# Side-chain replacements in a nanobody against a cupin domain

The target is a cupin type-2 domain-containing protein from Burkholderiales.

Target sequence: MDAARKQGQSGAVYDIVSRVRLVEERNYRVTQITMQGDQRSPWHVHTEIEDLFYITAGVLRITQHNPPETREIHAGESFSIQAKRPHFIEVADKRTVSFLLIQGYGQCDFNVVEDPNQPMTNGDT

Starting nanobody, numbered sequentially along the chain: EVQLVESGGGLVQTGDSLRLSCAASGSVTSRNIMAWFRQAPGKQRELVARVLTKSNIQYADFAKVRFTISRDTAKQTVYLQMSSLRPEDTAVYYCAVFVDEDDYWGQGTQVTVSS

Here is the predicted structure of the unmutated complex.
């Protein structure tokens, strides 16, 4: 395998400024992430692990469901997402946000799901 | 582990159609993002289309009218139907998937459109 996976230049299937894996262990990992502008994740869910966000610069907006909740997390603050809760993240103010994402304890996965607030654009009409 | 096998590239003429296929295996599921990218000589790799969910499909502006991405979840295969091909569509086309927060890339398939 070519080591072509570049920091911040992956041609990412899910577009962000950079993703740097700082720690990779069997049951947890720590990733440094930078996002800017209108970048956001898709709606997704983790089956086993929790996400712990620690914001180092800027403001991250986190939207969850089951139940619905939206939070803005500022530099120096943290917020956690329990396993099995659908969520997405976005840059809150169209500027730049940087954060640590700590994931564990358990098997990491990333499962894209439908937007729970808009289940069908074409509907079953 | 992740494996991606692209097929369907070739040499065609302006105005022709082509269908690219990418079969995924290993730990890839229907809940992983799959995408097509392309890279022309001397240019940066660029998104063509990605499928996130059944109802969430995204296209680059140049692809919206002429290209269609689709996914067969039973076969874990993604397709790119290209129509009205032009010389500027000449590129290596890459299949990609996002698994456990990492990007994985196929080897690419060459598409060449002659005038």
């Amino acid at each position: 395998m070519d080591a072509a996976r570049k920091q911040g230049q992956s041609g990412a299937v899910y577009d962000i400024v950079s993703r740097v894996r700082l720690v990779e262990e069997r049951n947890y990992r720590v990733t440094q992430i930078t996002m800017q502008g209108d970048q956001r994740s898709p709606w997704h869910v983790h089956t086993e692990i929790e996400d712990l966000f620690y914001i180092t610069a800027g403001v991250l907006r986190i939207t969850q469901h089951n139940p619905p909740e939206t939070r803005e997390i500022h530099a120096g603050e943290s917020f956690s997402i329990q396993a099995k809760r659908p969520h997405f993240i976005e840059v809150a103010d169209k500027r730049t946000v940087s954060f640590l994402l700590i994931q564990g304890y358990g098997q990491c996965d990333f499962n894209v799901v439908e937007d729970p607030n808009q289940p069908m654009t074409n509907g079953d009409t | 582990e992740v494996q991606l096998v692209e097929s369907g590239g070739g040499l065609v003429q302006t105005g022709d159609s082509l269908r690219l296929s990418c079969a995924a295996s290993g730990s890839v599921t229907s809940r992983n993002i799959m995408a097509w990218f392309r890279q022309a000589p001397g240019k940066q790799r660029e998104l063509v289309a990605r499928v996130l969910t059944k109802s969430n499909i995204q296209y680059a502006d140049f692809a919206k009218v002429r290209f269609t991405i689709s996914r067969d979840t039973a076969k874990q295969t993604v397709y790119l139907q290209m129509s009205s091909l032009r010389p500027e569509d000449t590129a290596v086309y890459y299949c990609a998937v996002f698994v456990d927060e990492d990007d994985y890339w196929g080897q690419g398939t060459q598409v060449t459109v002659s005038s």

Every structure and binding outcome here is a computer prediction, not a measurement.

## Round 1: R31H/L52I

The predicted outcome for R31H/L52I, compared with the starting design, is a gain. In CDR1, H31 keeps arginine's contact with target N111 and its backbone pairing with target V112, while adding a hydrogen bond to that valine's backbone. In CDR2, I52 touches V112 as well as target P42. Either could help, and both carry forward as the baseline.

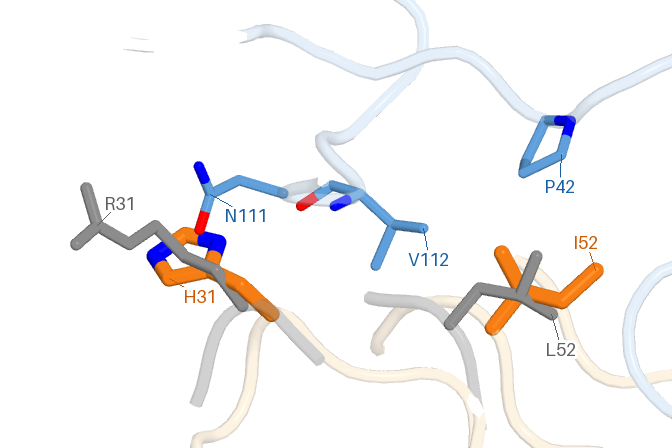
R31H/L52I beside target P42, N111 and V112, with old side chains gray, new ones orange and target residues blue. These views use one predicted model apiece and draw its polar contacts as dashes; a bond that most other predictions lack is treated as absent in the text.

## Round 2: S55T

Against the target, S55T is predicted to perform on par with the baseline. Threonine preserves this CDR2 position's hydrogen bonds to target E114, and the added packing there brings no evident benefit. S55 stays.

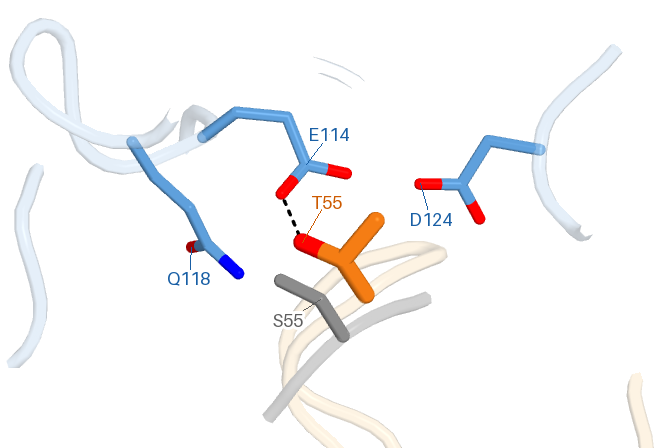
S55T near target E114, Q118 and D124.

## Round 3: R50V/E101V/D102N

All told, R50V/E101V/D102N is expected to bind far more weakly. The variant cannot be placed reliably. In the baseline, R50 in CDR2 hydrogen-bonds to the target backbone at A12 and V13. In CDR3, E101 forms salt bridges with target R19 and R29, and D102 with target K6 and R21. Removing these charges together plausibly costs too much.

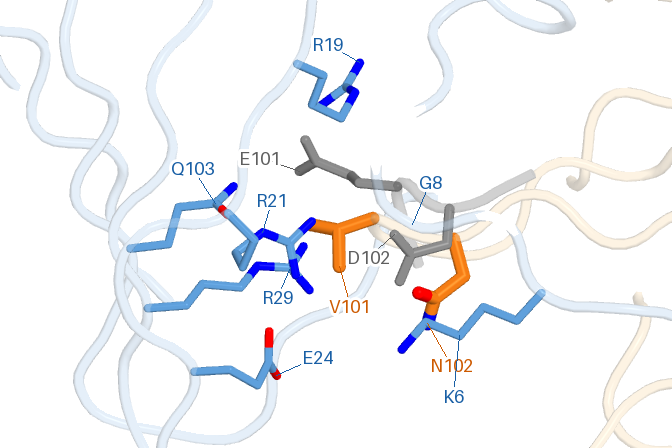
E101V/D102N laid onto the earlier pose, near target K6, R19, R21 and R29.

## Round 4: K54H/D102M

For K54H/D102M, the computed result is a large loss. H54 in CDR2 still hydrogen-bonds to target E114. Uncharged M102, however, gives up the salt bridges to target K6 and R21 and rests against target G8. The binder's W105 also loses its backbone pairing with target R5. The missing acid is a reasonable suspect, though it is not isolated.

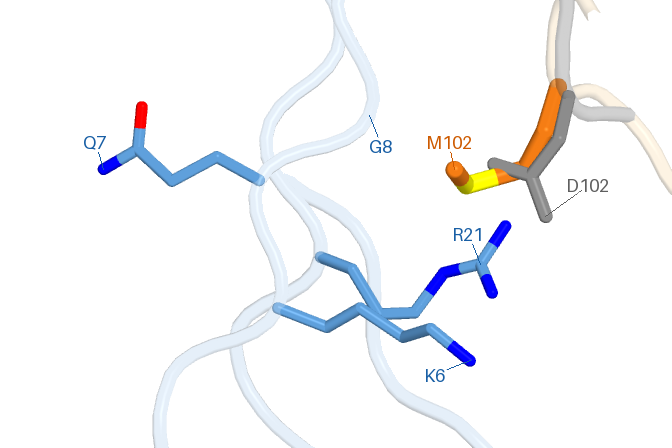
D102M among target K6, Q7, G8 and R21.

## Round 5: H31Q/T53K

H31Q/T53K is predicted to perform far worse than the baseline. Q31 retains the backbone pairing with target V112 but lacks histidine's extra hydrogen bond. In CDR2, K53 loses threonine's contact with target V113 and hydrogen bond to target E114, and the binder's K54 and S55 lose their backbone bonds to E114. A complementary charge apparently cannot make up for this disrupted fit.

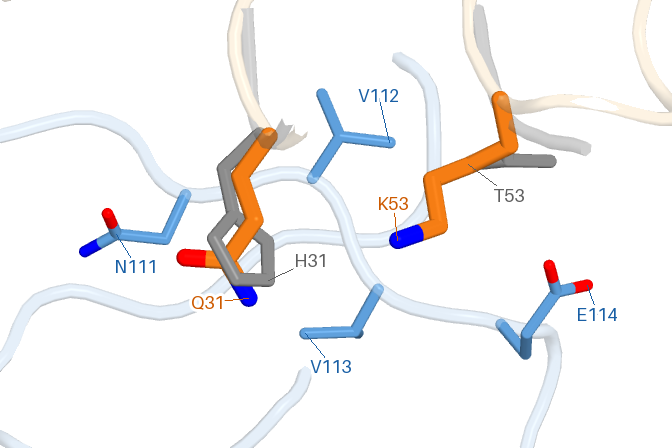
H31Q/T53K along target N111, V112, V113 and E114.

## Round 6: F98L

Overall, F98L is expected to bind no differently. Leucine at this CDR3 position still meets target V13, Y14 and F110, although it no longer reaches target R19. The aromatic ring seems dispensable, but the baseline keeps F98.

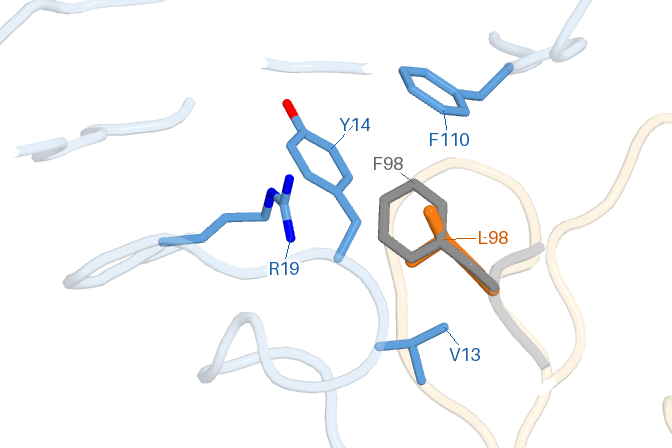
F98L against target V13, Y14, R19 and F110.

## Round 7: H31N/N32S/F98D

The modelled outcome for H31N/N32S/F98D is a large loss. N31 only grazes target N111 and V112, losing the hydrogen bonds, and neighboring S32 loses what little contact asparagine had. D98 trades packing against target Y14 and F110 for a salt bridge with target R19. The detachment of CDR1 could explain the drop, but these replacements cannot be judged separately.

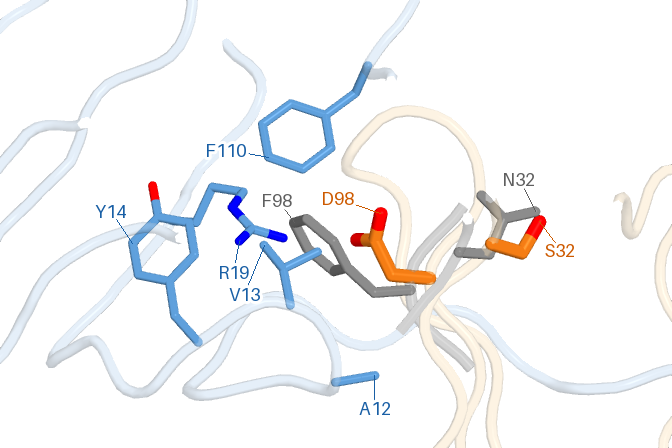
F98D/N32S with target A12, V13, Y14, R19 and F110.

## Round 8: S30E/F98H

S30E/F98H fares worse than the baseline in the prediction. Position 30 in CDR1 only brushes target V112 with either side chain. H98 keeps target V13 and F110 but loses Y14 and R19. Meanwhile, the binder's E101 loses its salt bridge to target R29 and hydrogen bond to target Q103, so the cost may be indirect.

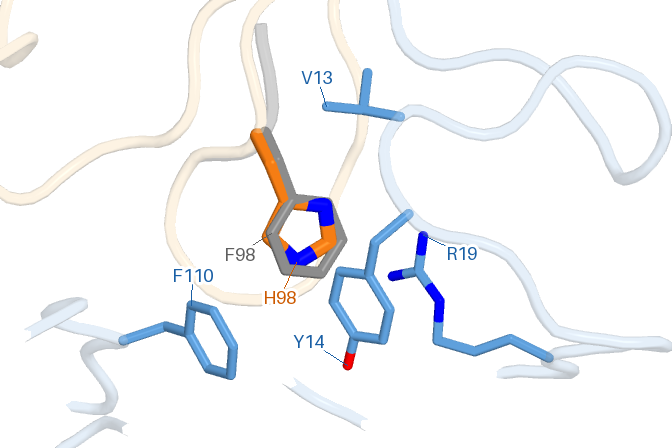
F98H beside target V13, Y14, R19 and F110.

## Round 9: I52M/F98L/Y104N

On balance, I52M/F98L/Y104N is expected to bind more weakly. Flexible M52 scarcely meets target P42 and V112, and N104 in CDR3 gives up tyrosine's contacts with target A4 and K6. The binder shifts, and its D102 also leaves K6. Since F98L alone is neutral, the other replacements are the likelier causes.

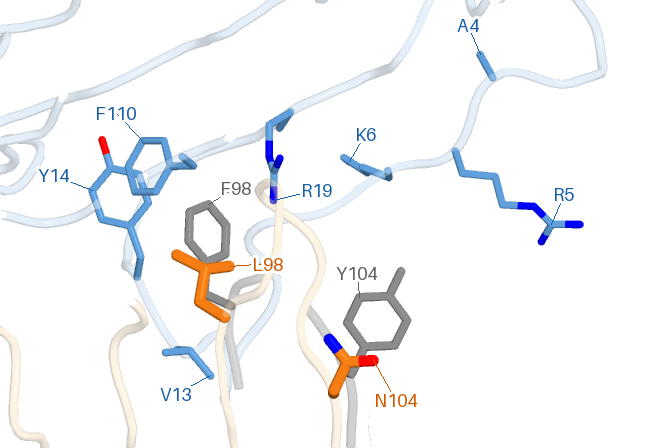
F98L/Y104N near target A4, K6, V13, Y14 and F110.

## Round 10: I33A/K54R/F98D

Relative to the baseline, the predicted result for I33A/K54R/F98D is a gain. The smaller A33 in CDR1 keeps target V13 but releases V112, R54 preserves the backbone bond to target E114, and D98 touches only V13.

The binder settles into a different pose: its A35 meets target A12, and its framework F37 moves from target A12 and V13 to S10 and G11. Smaller side chains may allow this seating. F98D, also part of round 7, evidently depends on its company. All three carry forward.

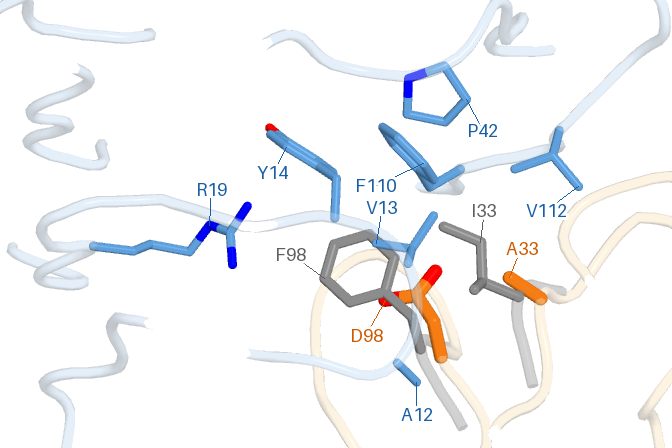
F98D/I33A around target V13, Y14, R19, F110 and V112.

## Round 11: R50Y

R50Y is predicted to do far worse than the baseline, and no dependable complex emerges. In the baseline's new pose, R50 hydrogen-bonds to the backbone of target G11, lies along target A12, V13 and Y14, and forms a salt bridge with target D15. Tyrosine offers bulk but no positive charge. This lone replacement points to arginine as an anchor.

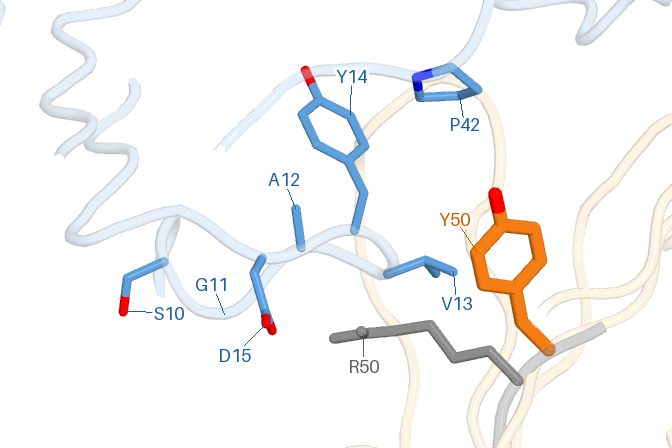
R50Y by the target loop from S10 to D15, and target P42.

## Round 12: D100N

All told, D100N is expected to bind more strongly. This CDR3 residue keeps its backbone bond to target R29 and adds another hydrogen bond to it. It also exchanges a bond to the backbone of target F110 for bonds to those of target C108 and D109. An amide can donate hydrogen bonds where a carboxylate cannot, and it removes a negative charge beside D109, both plausible benefits. N100 joins the baseline.

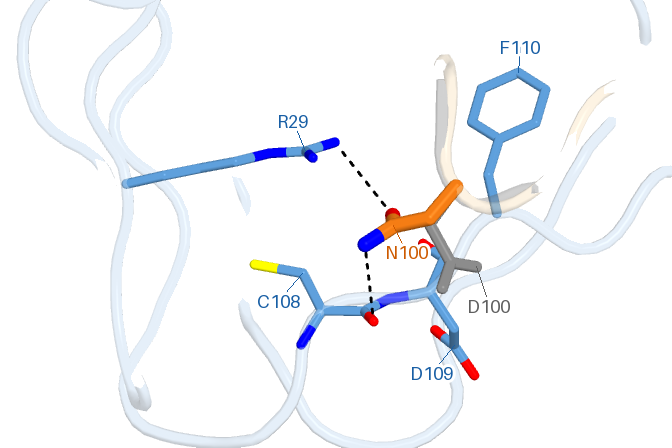
D100N among target R29, C108, D109 and F110.

## Round 13: R50P/R54K

The computed outcome for R50P/R54K is a large loss. P50 retains only a glancing contact with target V13, and K54 loses the backbone bond to target E114 as the binder shifts. Earlier baselines accommodate K54, so losing R50's hydrogen bond, packing and salt bridge is the likelier cause.

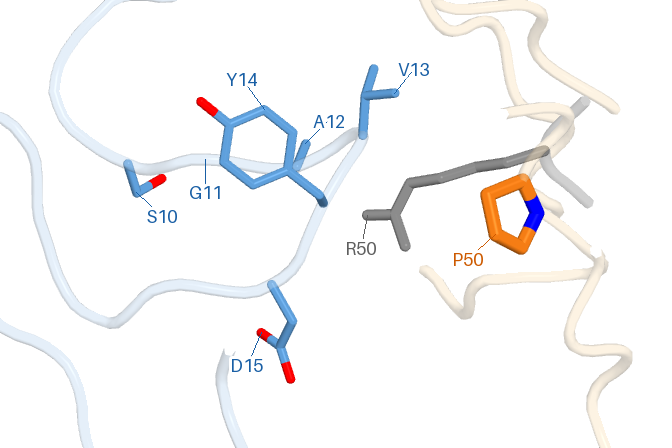
R50P next to target S10, G11, A12, V13, Y14 and D15.

## Round 14: S55V/N100R

Against the target, S55V/N100R is predicted to perform worse than the baseline. V55 has no hydroxyl and loses the hydrogen bonds to target E114. R100 gains a salt bridge with target E24, but it releases target D109 and puts positive charge near target R29. Either replacement could outweigh the new ion pair.

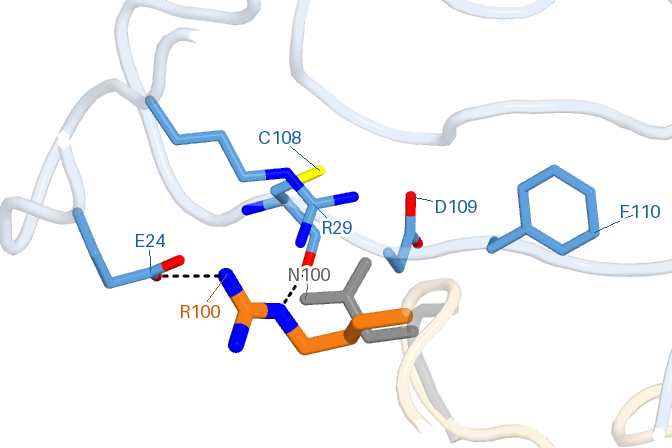
N100R near target E24, R29, C108, D109 and F110.

## Round 15: N32Q

Overall, N32Q is expected to bind about as well as the baseline. Asparagine only skims target V112, and the longer glutamine adds similarly faint contacts with target F110 and N111. The position appears peripheral, and N32 stays.

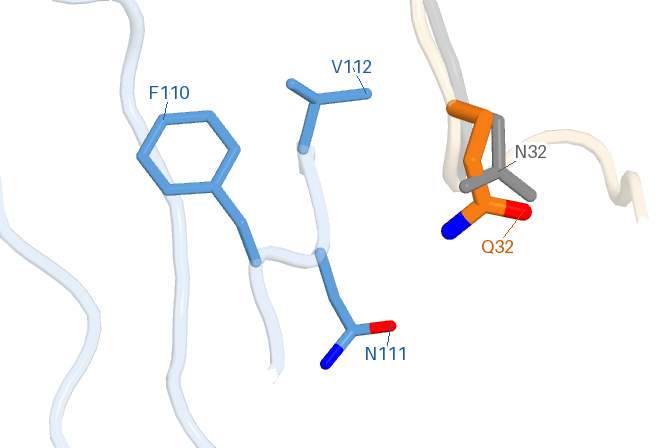
N32Q beside target F110, N111 and V112.

## Round 16: R50H/E101L

For R50H/E101L, the prediction is a large loss. The shorter H50 bonds to the backbone of target V13 but loses the salt bridge to target D15. L101 still lies against target R19 and F110, yet forfeits the salt bridges to target R19 and R29 and hydrogen bonds to target Y14 and R21. The pose moves, suggesting that the remaining contacts cannot substitute for charge pairing.

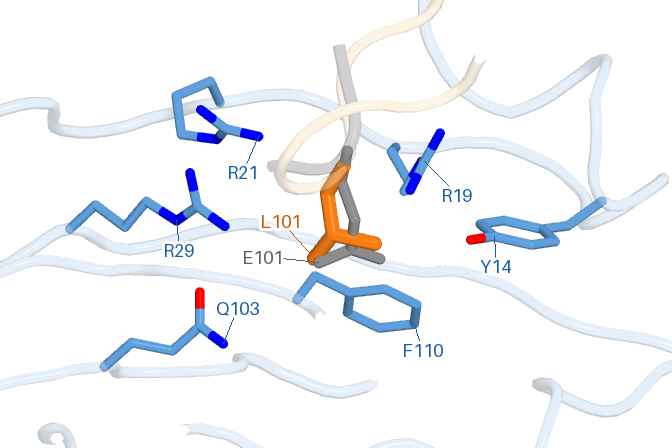
E101L among target Y14, R19, R21, R29, Q103 and F110.

## Round 17: H31N/A33I

H31N/A33I comes out worse than the baseline in the prediction. N31 keeps the backbone pairing with target V112 but loses histidine's additional bond. I33 regains contact with V112, while the binder's R50 loses target A12 and Y14, and its E101 loses the bond to Y14. Bulk at position 33 may hinder the newer pose, though H31N could also contribute.

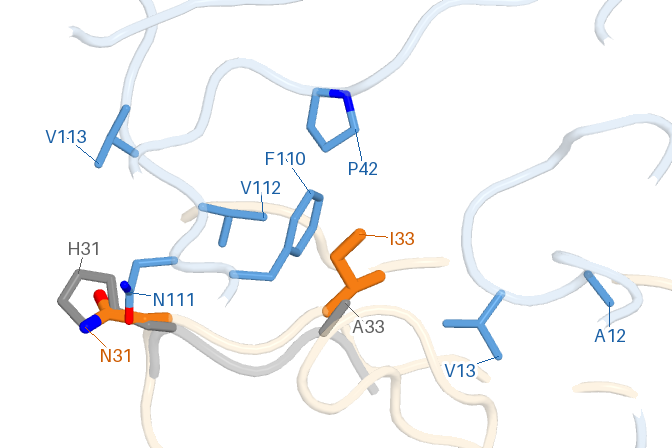
H31N/A33I near target A12, V13, P42, N111 and V112.

## The final design and what the target wants

The best design is the round 12 baseline, carrying R31H/I33A/L52I/K54R/F98D/D100N. It has a confidently modelled interface and is predicted to bind far better than the start.

Final sequence: EVQLVESGGGLVQTGDSLRLSCAASGSVTSHNAMAWFRQAPGKQRELVARVITRSNIQYADFAKVRFTISRDTAKQTVYLQMSSLRPEDTAVYYCAVDVNEDDYWGQGTQVTVSS

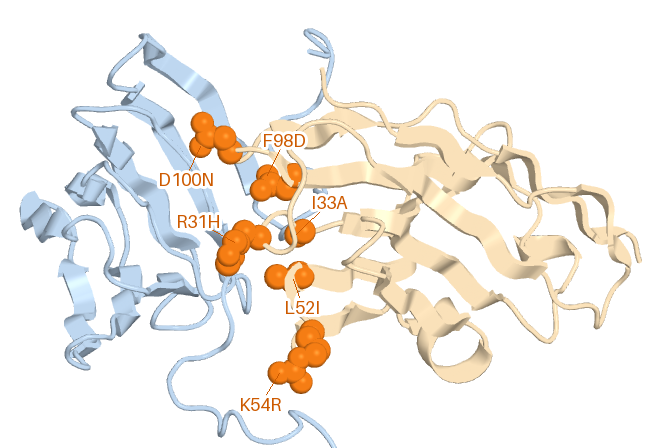
The final complex, with the target pale blue, the binder pale orange and side chains that differ from the start as orange spheres.

Along the target's S10 to D15 loop, the predictions favor arginine at binder position 50, combining reach, backbone hydrogen bonding and a salt bridge. Every variant replacing it fares far worse. Small A33 and D98 suit the final pose, though their benefit appears only together with R54.

At the target's N111 to E114 stretch, the favored binder residues are hydrogen-bonding H31, branched hydrophobic I52, compact T53 and a small hydroxyl side chain at 55. Facing the target's basic R19, R21 and R29, the predictions favor acids at binder positions 101 and 102. Most of these preferences come from combined replacements. Better isolated is the preference at binder position 100 for neutral asparagine over aspartate, where it bonds to target R29 and the C108 and D109 backbone.

The predictions argue against making the binder's charged anchors hydrophobic, or giving up established hydrogen bonds for an opposite charge. Extra contact alone, as with S55T and N32Q, brings no computed gain.